Interviewer: The target is a tRNA methyltransferase from Bacillaceae, possibly a single domain: MNPIQLQLVNFKLNRITTDELLQLSKQYNITLSEKDAKKIVQILKQENIDIANQTQRKRILMKISREVSPAVASRVNKLILSFLNE

The starting minibinder is: ETFADQVTRVAFAQIRREGNRASPRAERRFARLVRRLLEHPEDGGGPLREIERFLRRRLSPRNARVLIRLIAFEARLLAAQ

Predicted complex (target, then binder):
């Protein structure tokens, strides 16, 4: 991954708000309720996020799968990949 | 710290790494362009073009593209709010 991309994506992920996550989901036509978005943001705030850390990413997605739902975790993974490819 | 501040710092660190001049005046001008875009993202055509031109003159094509894409993405996200 380009170092500039990594630095700026990590900056965004570590400060992402519920409203920003909802707008991101709408932009990529991924269904996400405000309730679920709030839970996801709360989980993200428990750690200092480094998107290059695949072990961390898998652990966070597993937390989302358990605390919200497997379907939502799959949608969040899609959002992360979409954000990285932009 | 705002996205505009962070992207300005990252851009100018990279401009310096590529051996190009990165004066404090140029850095302030770039920061103002990004803030202007992000504060009024629906009006972004002019400021975005200036940012693109600024970066393409001072960075490799690959690094300029990455920064331009991330800045444009942030503007789109804010415009949708």
């Amino acid at each position: 991954m380009n170092p500039i991309q990594l630095q700026l994506v990590n900056f965004k992920l570590n400060r992402i708000t519920t409203d920003e996550l909802l707008q991101l989901s709408k932009q990529y036509n991924i269904t996400l309720s405000e309730k679920d978005a709030k839970k996801i943001v709360q989980i993200l705030k428990q750690e200092n996020i480094d998107i290059a850390n695949q072990t961390q990413r898998k652990r966070i997605l597993m937390k989302i799968s358990r605390e919200v739902s497997p379907a939502v975790a799959s949608r969040v993974n899609k959002l992360i990949l979409s954000f990285l490819n932009e | 710290e705002t996205f505009a501040d962070q992207v300005t710092r990252v851009a100018f660190a990279q401009i310096r790494r590529e051996g190009n001049r990165a004066s404090p005046r140029a850095e302030r001008r770039f920061a103002r362009l990004v803030r202007r875009l992000l504060e009024h993202p629906e009006d972004g055509g002019g400021p975005l073009r200036e940012i693109e031109r600024f970066l393409r003159r001072r960075l490799s094509p690959r690094n300029a593209r990455v920064l331009i894409r991330l800045i444009a993405f942030e503007a789109r996200l804010l415009a949708a709010q």

Where do they meet?

Designer: The binder's first and fourth helices cover a mostly helical target surface, where hydrophobic Ile4, Leu8, Phe11, Leu24 and Phe83 lie among polar residues. Every structure and every gain, loss or tie here is computed, not measured. Mutations are always the binder's, and each round is compared with the template, the best design so far.

Interviewer: Do Q14K and R76L damage binding?

Designer: They do; predicted binding suffers badly. Binder Gln14 rests on target Ile4, while binder Arg76 grazes target Gln27 and Glu86. The variant has no reliable pose, and these modest contacts don't explain why.

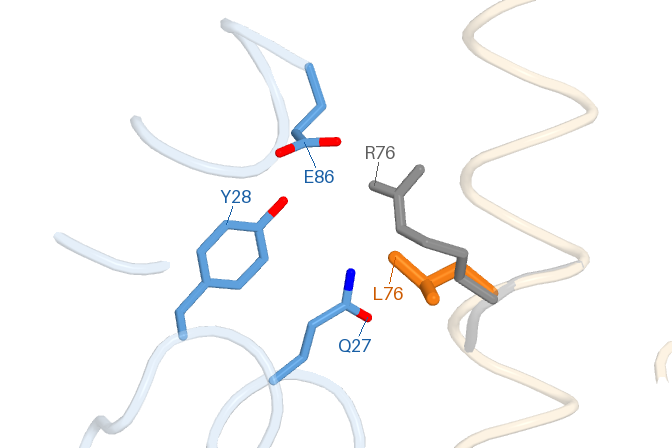
R76L overlaid on the earlier pose, with the old side chain gray, the new orange, and target Gln27, Tyr28 and Glu86 blue. Here and below, any dashes link polar atoms that lie close in one sampled model; a bond that most other predictions lack is treated as absent in the text.

Interviewer: Are E74L and Q81S likely to strengthen binding?

Designer: No, they probably weaken it greatly, leaving no dependable pose. Binder Gln81 only brushes the target, but binder Glu74 forms a salt bridge with target Lys12. Leucine cannot pair with that charge, which may be the problem.

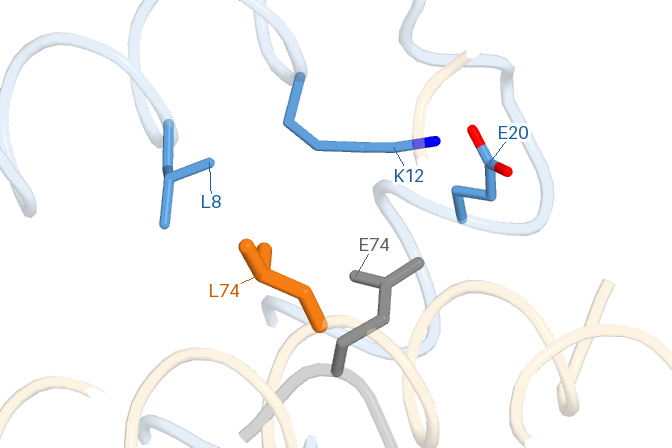
E74L beside target Leu8, Lys12 and Glu20.

Interviewer: Should V7A with Q14H keep, gain or lose binding?

Designer: It is likely to gain, and becomes the template. The smaller Ala7 largely withdraws from target Leu8. Binder His14 keeps glutamine's contact with target Ile4 and adds a hydrogen bond to target Gln7. A ring that both packs and bonds may suit that mixed surface, though either mutation could be responsible.

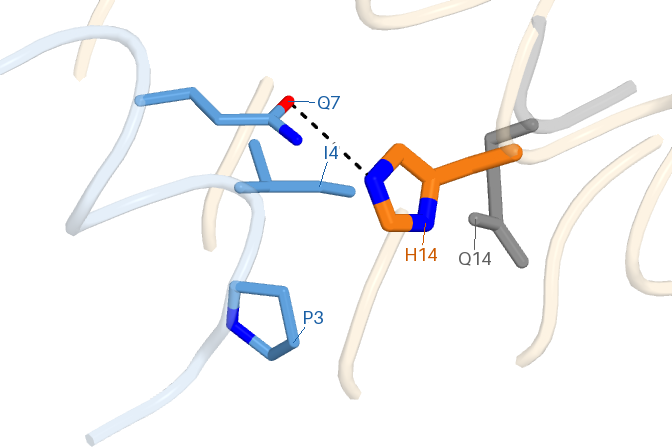
Q14H beside target Pro3, Ile4 and Gln7.

Interviewer: Which way does binding move with V66N and R69W?

Designer: Sharply downward in the prediction, with no trustworthy pose. Binder Val66 nestles against target Asn2, Ile4 and Gln5, and binder Arg69 makes a salt bridge and hydrogen bond with target Glu86. Asparagine is less hydrophobic and tryptophan uncharged, so both could hurt.

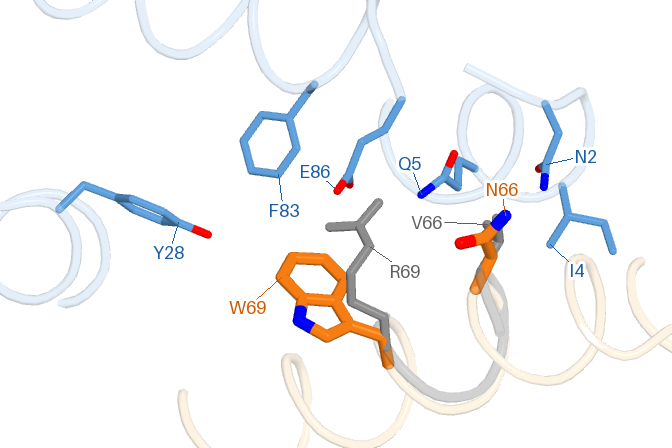
V66N and R69W among target Asn2, Ile4, Gln5, Tyr28, Phe83 and Glu86.

Interviewer: Is binding lost with Q6F and F73M?

Designer: No, a gain is predicted, and both join the template. Binder Gln6 lies against target Leu8 and Phe11; phenylalanine keeps those and reaches target Gln7, plausibly covering the hydrophobic patch better. Flexible Met73 retains target Tyr28 and Phe83 but gives up Leu24 and Gln27. Their contributions can't be separated.

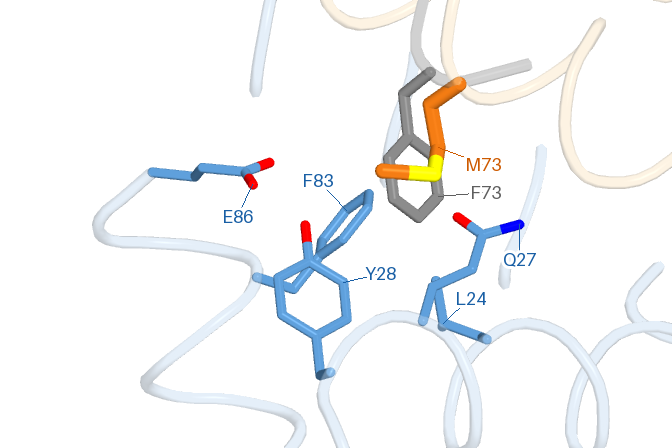
F73M beside target Leu24, Gln27, Tyr28, Phe83 and Glu86.

Interviewer: Gain, loss or no change from E1M and E42R?

Designer: No real change is predicted, so the template stays. Both sit in binder loops. Position 1 skims target Phe11 and Arg15 either way, and position 42 makes no lasting contact with either charge.

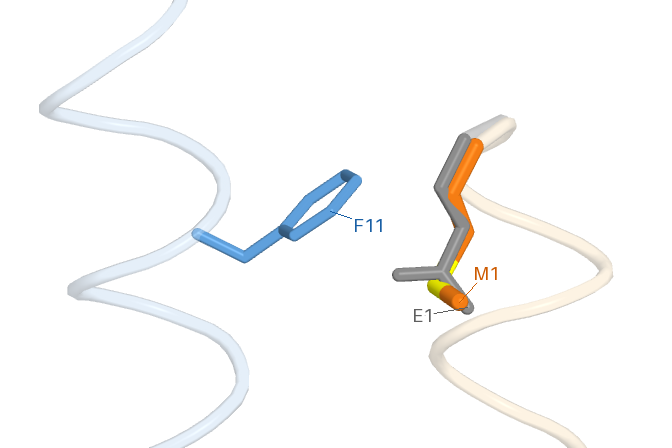
E1M near target Phe11.

Interviewer: Do E1I and L67E harm binding?

Designer: They don't; modelled binding is stable, and neither is adopted. Binder Ile1 settles on target Phe11, while position 67 keeps target Ile4 but loses Leu8. Binder His14 and Leu70 pick up target Pro3 and Val9 respectively, so gains may offset the loss.

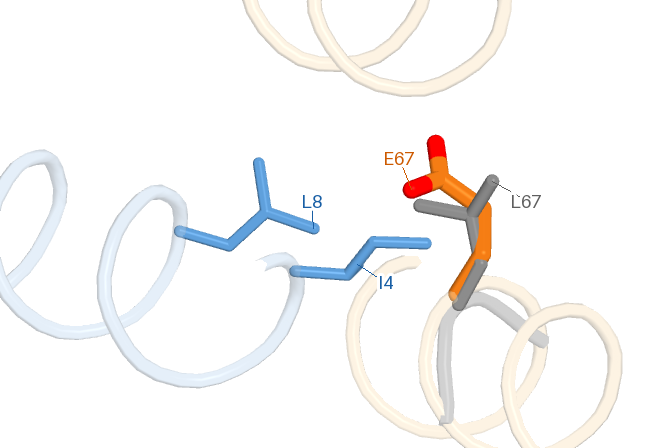
L67E beside target Ile4 and Leu8.

Interviewer: Would F6N and V10Y strengthen binding?

Designer: No, they probably weaken it severely. Of phenylalanine's partners, binder Asn6 keeps only target Phe11. Binder Tyr10 trades target Ile4 for Leu8, and binder His14 loses its bond to target Gln7. Tyrosine may be too large for valine's place.

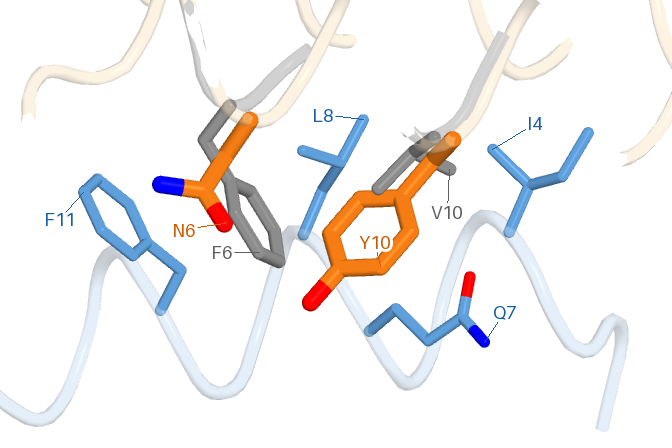
V10Y and F6N beside target Ile4, Gln7, Leu8 and Phe11.

Interviewer: What is expected of E1W with L67Y?

Designer: It is likely to keep binding about level, so the template stands. Binder Trp1 leans on target Phe11, and position 67 moves from target Ile4 and Leu8 to Gln5. Binder His14 switches its hydrogen bond from target Gln7 to Asn2, which binder Asn63 releases. The site seems to tolerate this rearrangement.

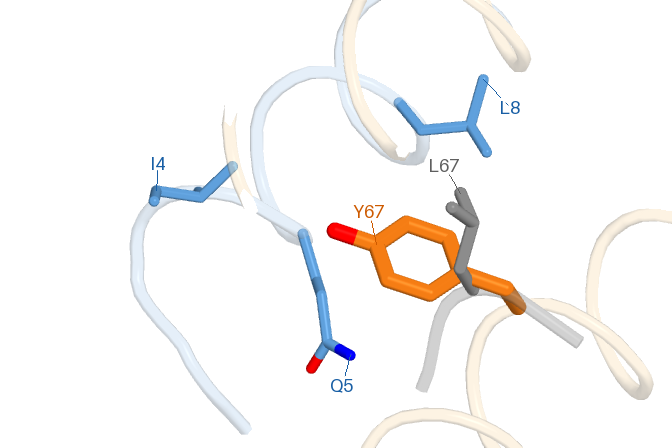
L67Y beside target Ile4, Gln5 and Leu8.

Interviewer: In which direction do A7P and E74Y take binding?

Designer: Steeply downward, by prediction, with no settled pose. Proline may distort the binder's first helix near target Leu8, and tyrosine removes the salt bridge to target Lys12. Either could suffice.

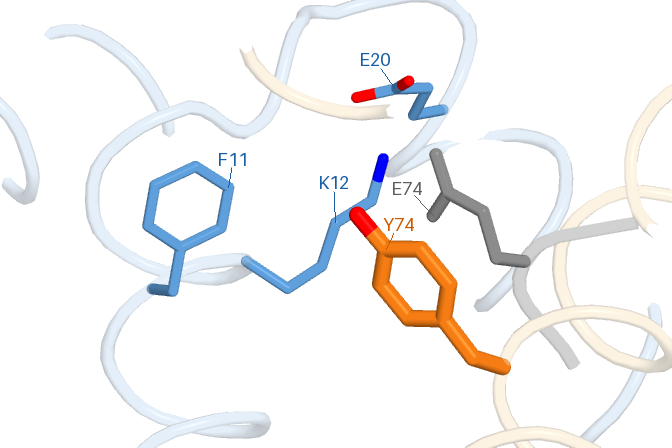
E74Y beside target Phe11, Lys12 and Glu20.

Interviewer: Is binding lost with F6Q and Q81Y?

Designer: Yes, predicted binding declines. Binder Tyr81 gains contact with target Asp19 and Glu20, including a hydrogen bond to the latter's backbone. But position 6 loses target Gln7, and binder Arg69 its bond to target Glu86. That hints at the value of Phe6 without isolating it.

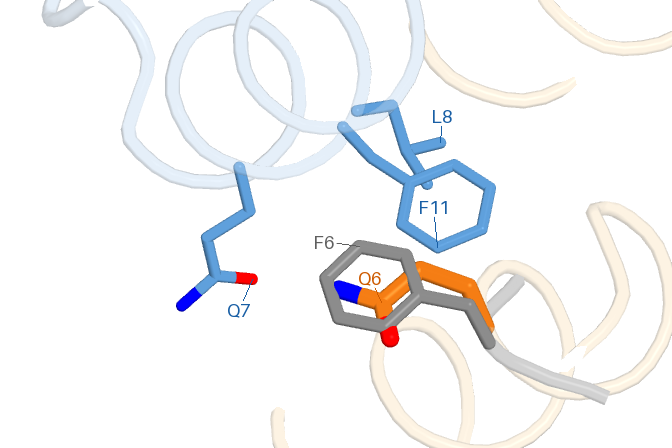
F6Q beside target Gln7, Leu8 and Phe11.

Interviewer: Gain, loss or no change from A7V and H14F?

Designer: A predicted loss. Binder Val7 regains target Leu8, and binder Phe14 covers target Pro3 and Ile4, but cannot hydrogen-bond to Gln7 as histidine does. Extra hydrophobic contact apparently isn't enough here.

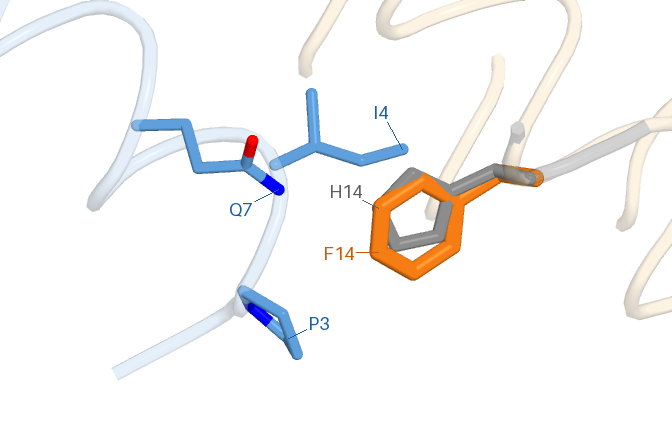
H14F beside target Pro3, Ile4 and Gln7.

Interviewer: Do F6W and V10F damage binding?

Designer: They do; computed binding suffers heavily, and no convincing pose emerges. Binder Phe6 and Val10 sit a helical turn apart, both touching target Gln7, so enlarging both may overcrowd that surface.

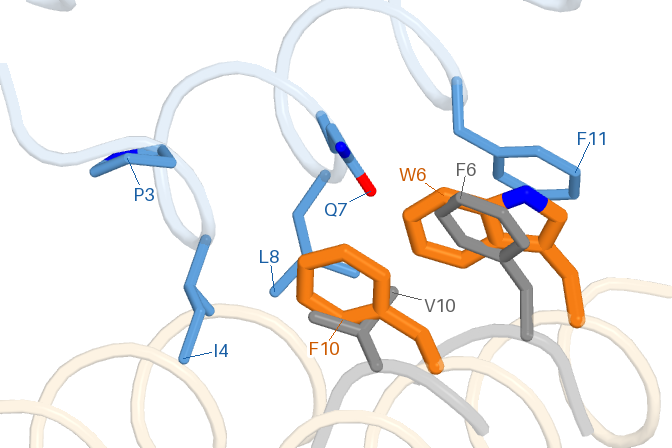
V10F and F6W among target Pro3, Ile4, Gln7, Leu8 and Phe11.

Interviewer: Are R69L and L78Y likely to strengthen binding?

Designer: No, they probably weaken it a great deal. Neither new side chain holds onto the target. Binder Leu78 only grazes target Glu20 to begin with, so the likelier cause is losing binder Arg69's packing and hydrogen bond with target Glu86.

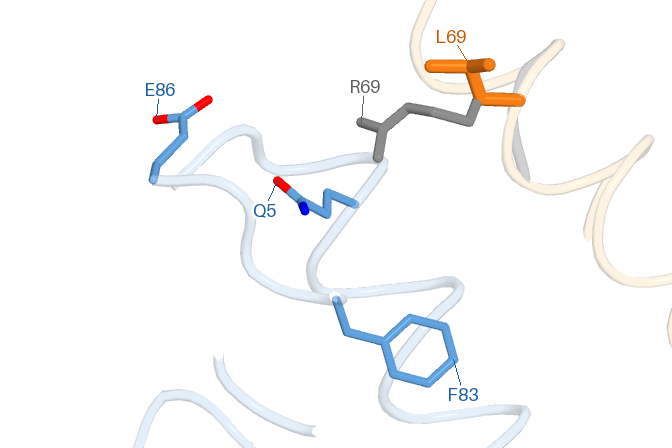
R69L near target Gln5, Phe83 and Glu86.

Interviewer: Should F6T with A80T keep, gain or lose binding?

Designer: It is likely to lose. Binder Thr80 hydrogen-bonds to target Gln23, where alanine simply packs. However, binder Thr6 keeps only target Phe11, presumably being too short to span Gln7 and Leu8 as well.

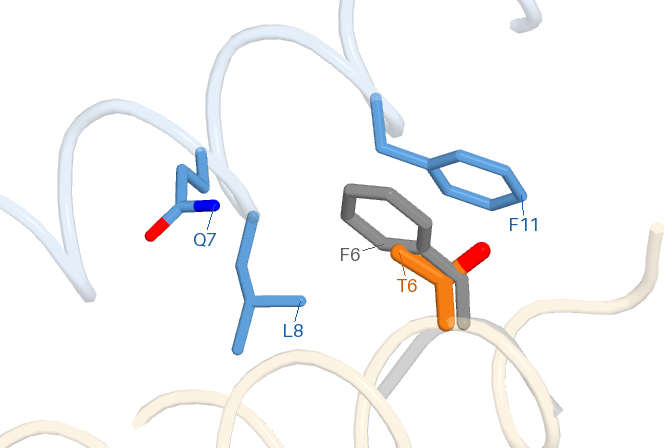
F6T beside target Gln7, Leu8 and Phe11.

Interviewer: Which way does binding go with V10W and E74F?

Designer: Far downward in the model, without a credible pose. Tryptophan may crowd target Ile4 and Gln7, where valine fits, and phenylalanine cannot replace glutamate's salt bridge to target Lys12.

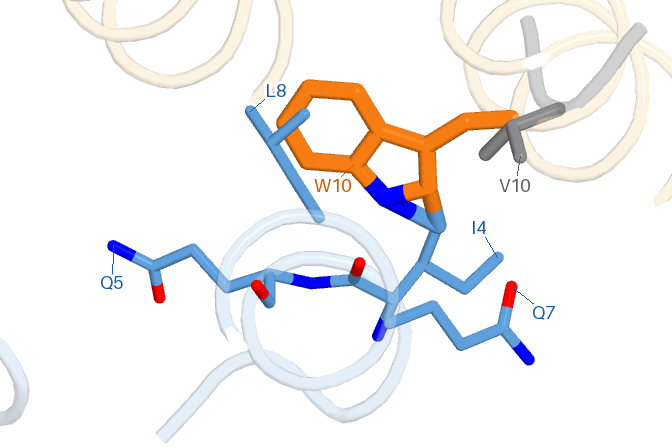
V10W beside target Ile4, Gln5, Gln7 and Leu8.

Interviewer: Is binding lost with E1W and V10Y?

Designer: Yes, predicted binding falls sharply. Binder Trp1 hardly reaches the target. Binder Tyr10 hydrogen-bonds to target Gln7 but leaves Ile4, and binder His14 loses its own bond to Gln7. Since E1W appears in an earlier neutral pair, tyrosine is the stronger suspect.

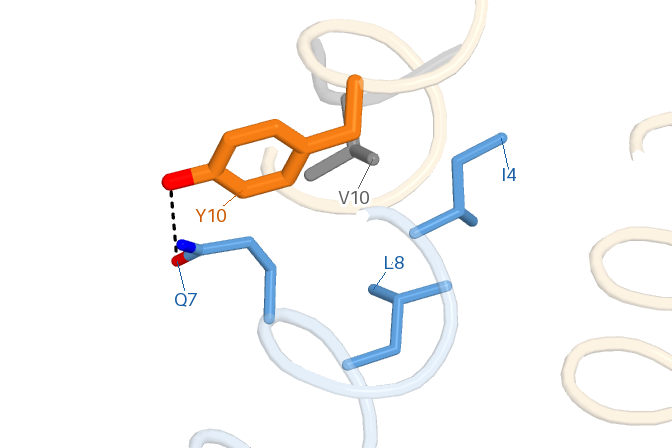
V10Y beside target Ile4, Gln7 and Leu8.

Interviewer: Which design comes out best?

Designer: The template carrying Q6F, V7A, Q14H and F73M, confidently modelled and predicted to bind far better than the start: ETFADFATRVAFAHIRREGNRASPRAERRFARLVRRLLEHPEDGGGPLREIERFLRRRLSPRNARVLIRLIAMEARLLAAQ

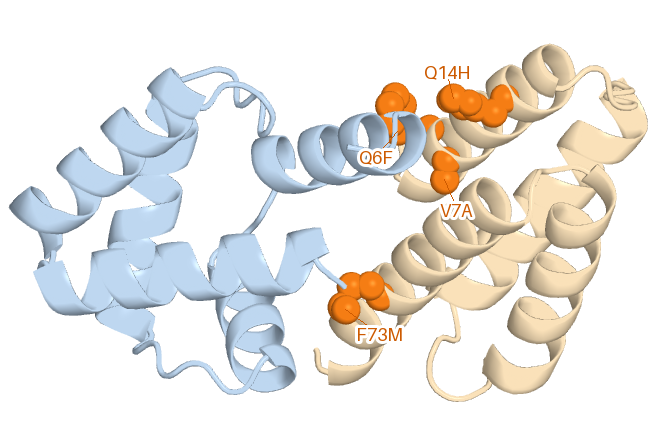
The final complex, with the target pale blue, the binder pale orange and the mutated side chains as orange spheres.

Interviewer: What does this target want from a binder?

Designer: Mutations come in pairs, so single preferences are inferences. On the binder's first helix, the predictions favor Phe6 across target Gln7, Leu8 and Phe11, compact Val10 against target Ile4, and small Ala7 together with His14, which both packs and hydrogen-bonds.

On the fourth helix, they favor keeping Arg69 for target Glu86 and Glu74 for target Lys12, despite target Glu20 nearby. Hydrophobic Val66, Leu70, Met73 and Leu77 supply packing, while position 67 and loop positions 1 and 42 appear tolerant.

They disfavor aromatics at binder position 10, smaller polar residues at 6, and hydrophobic replacements at 69 or 74. New contacts near the binder's C-terminus don't appear to make up for weakening the central ones.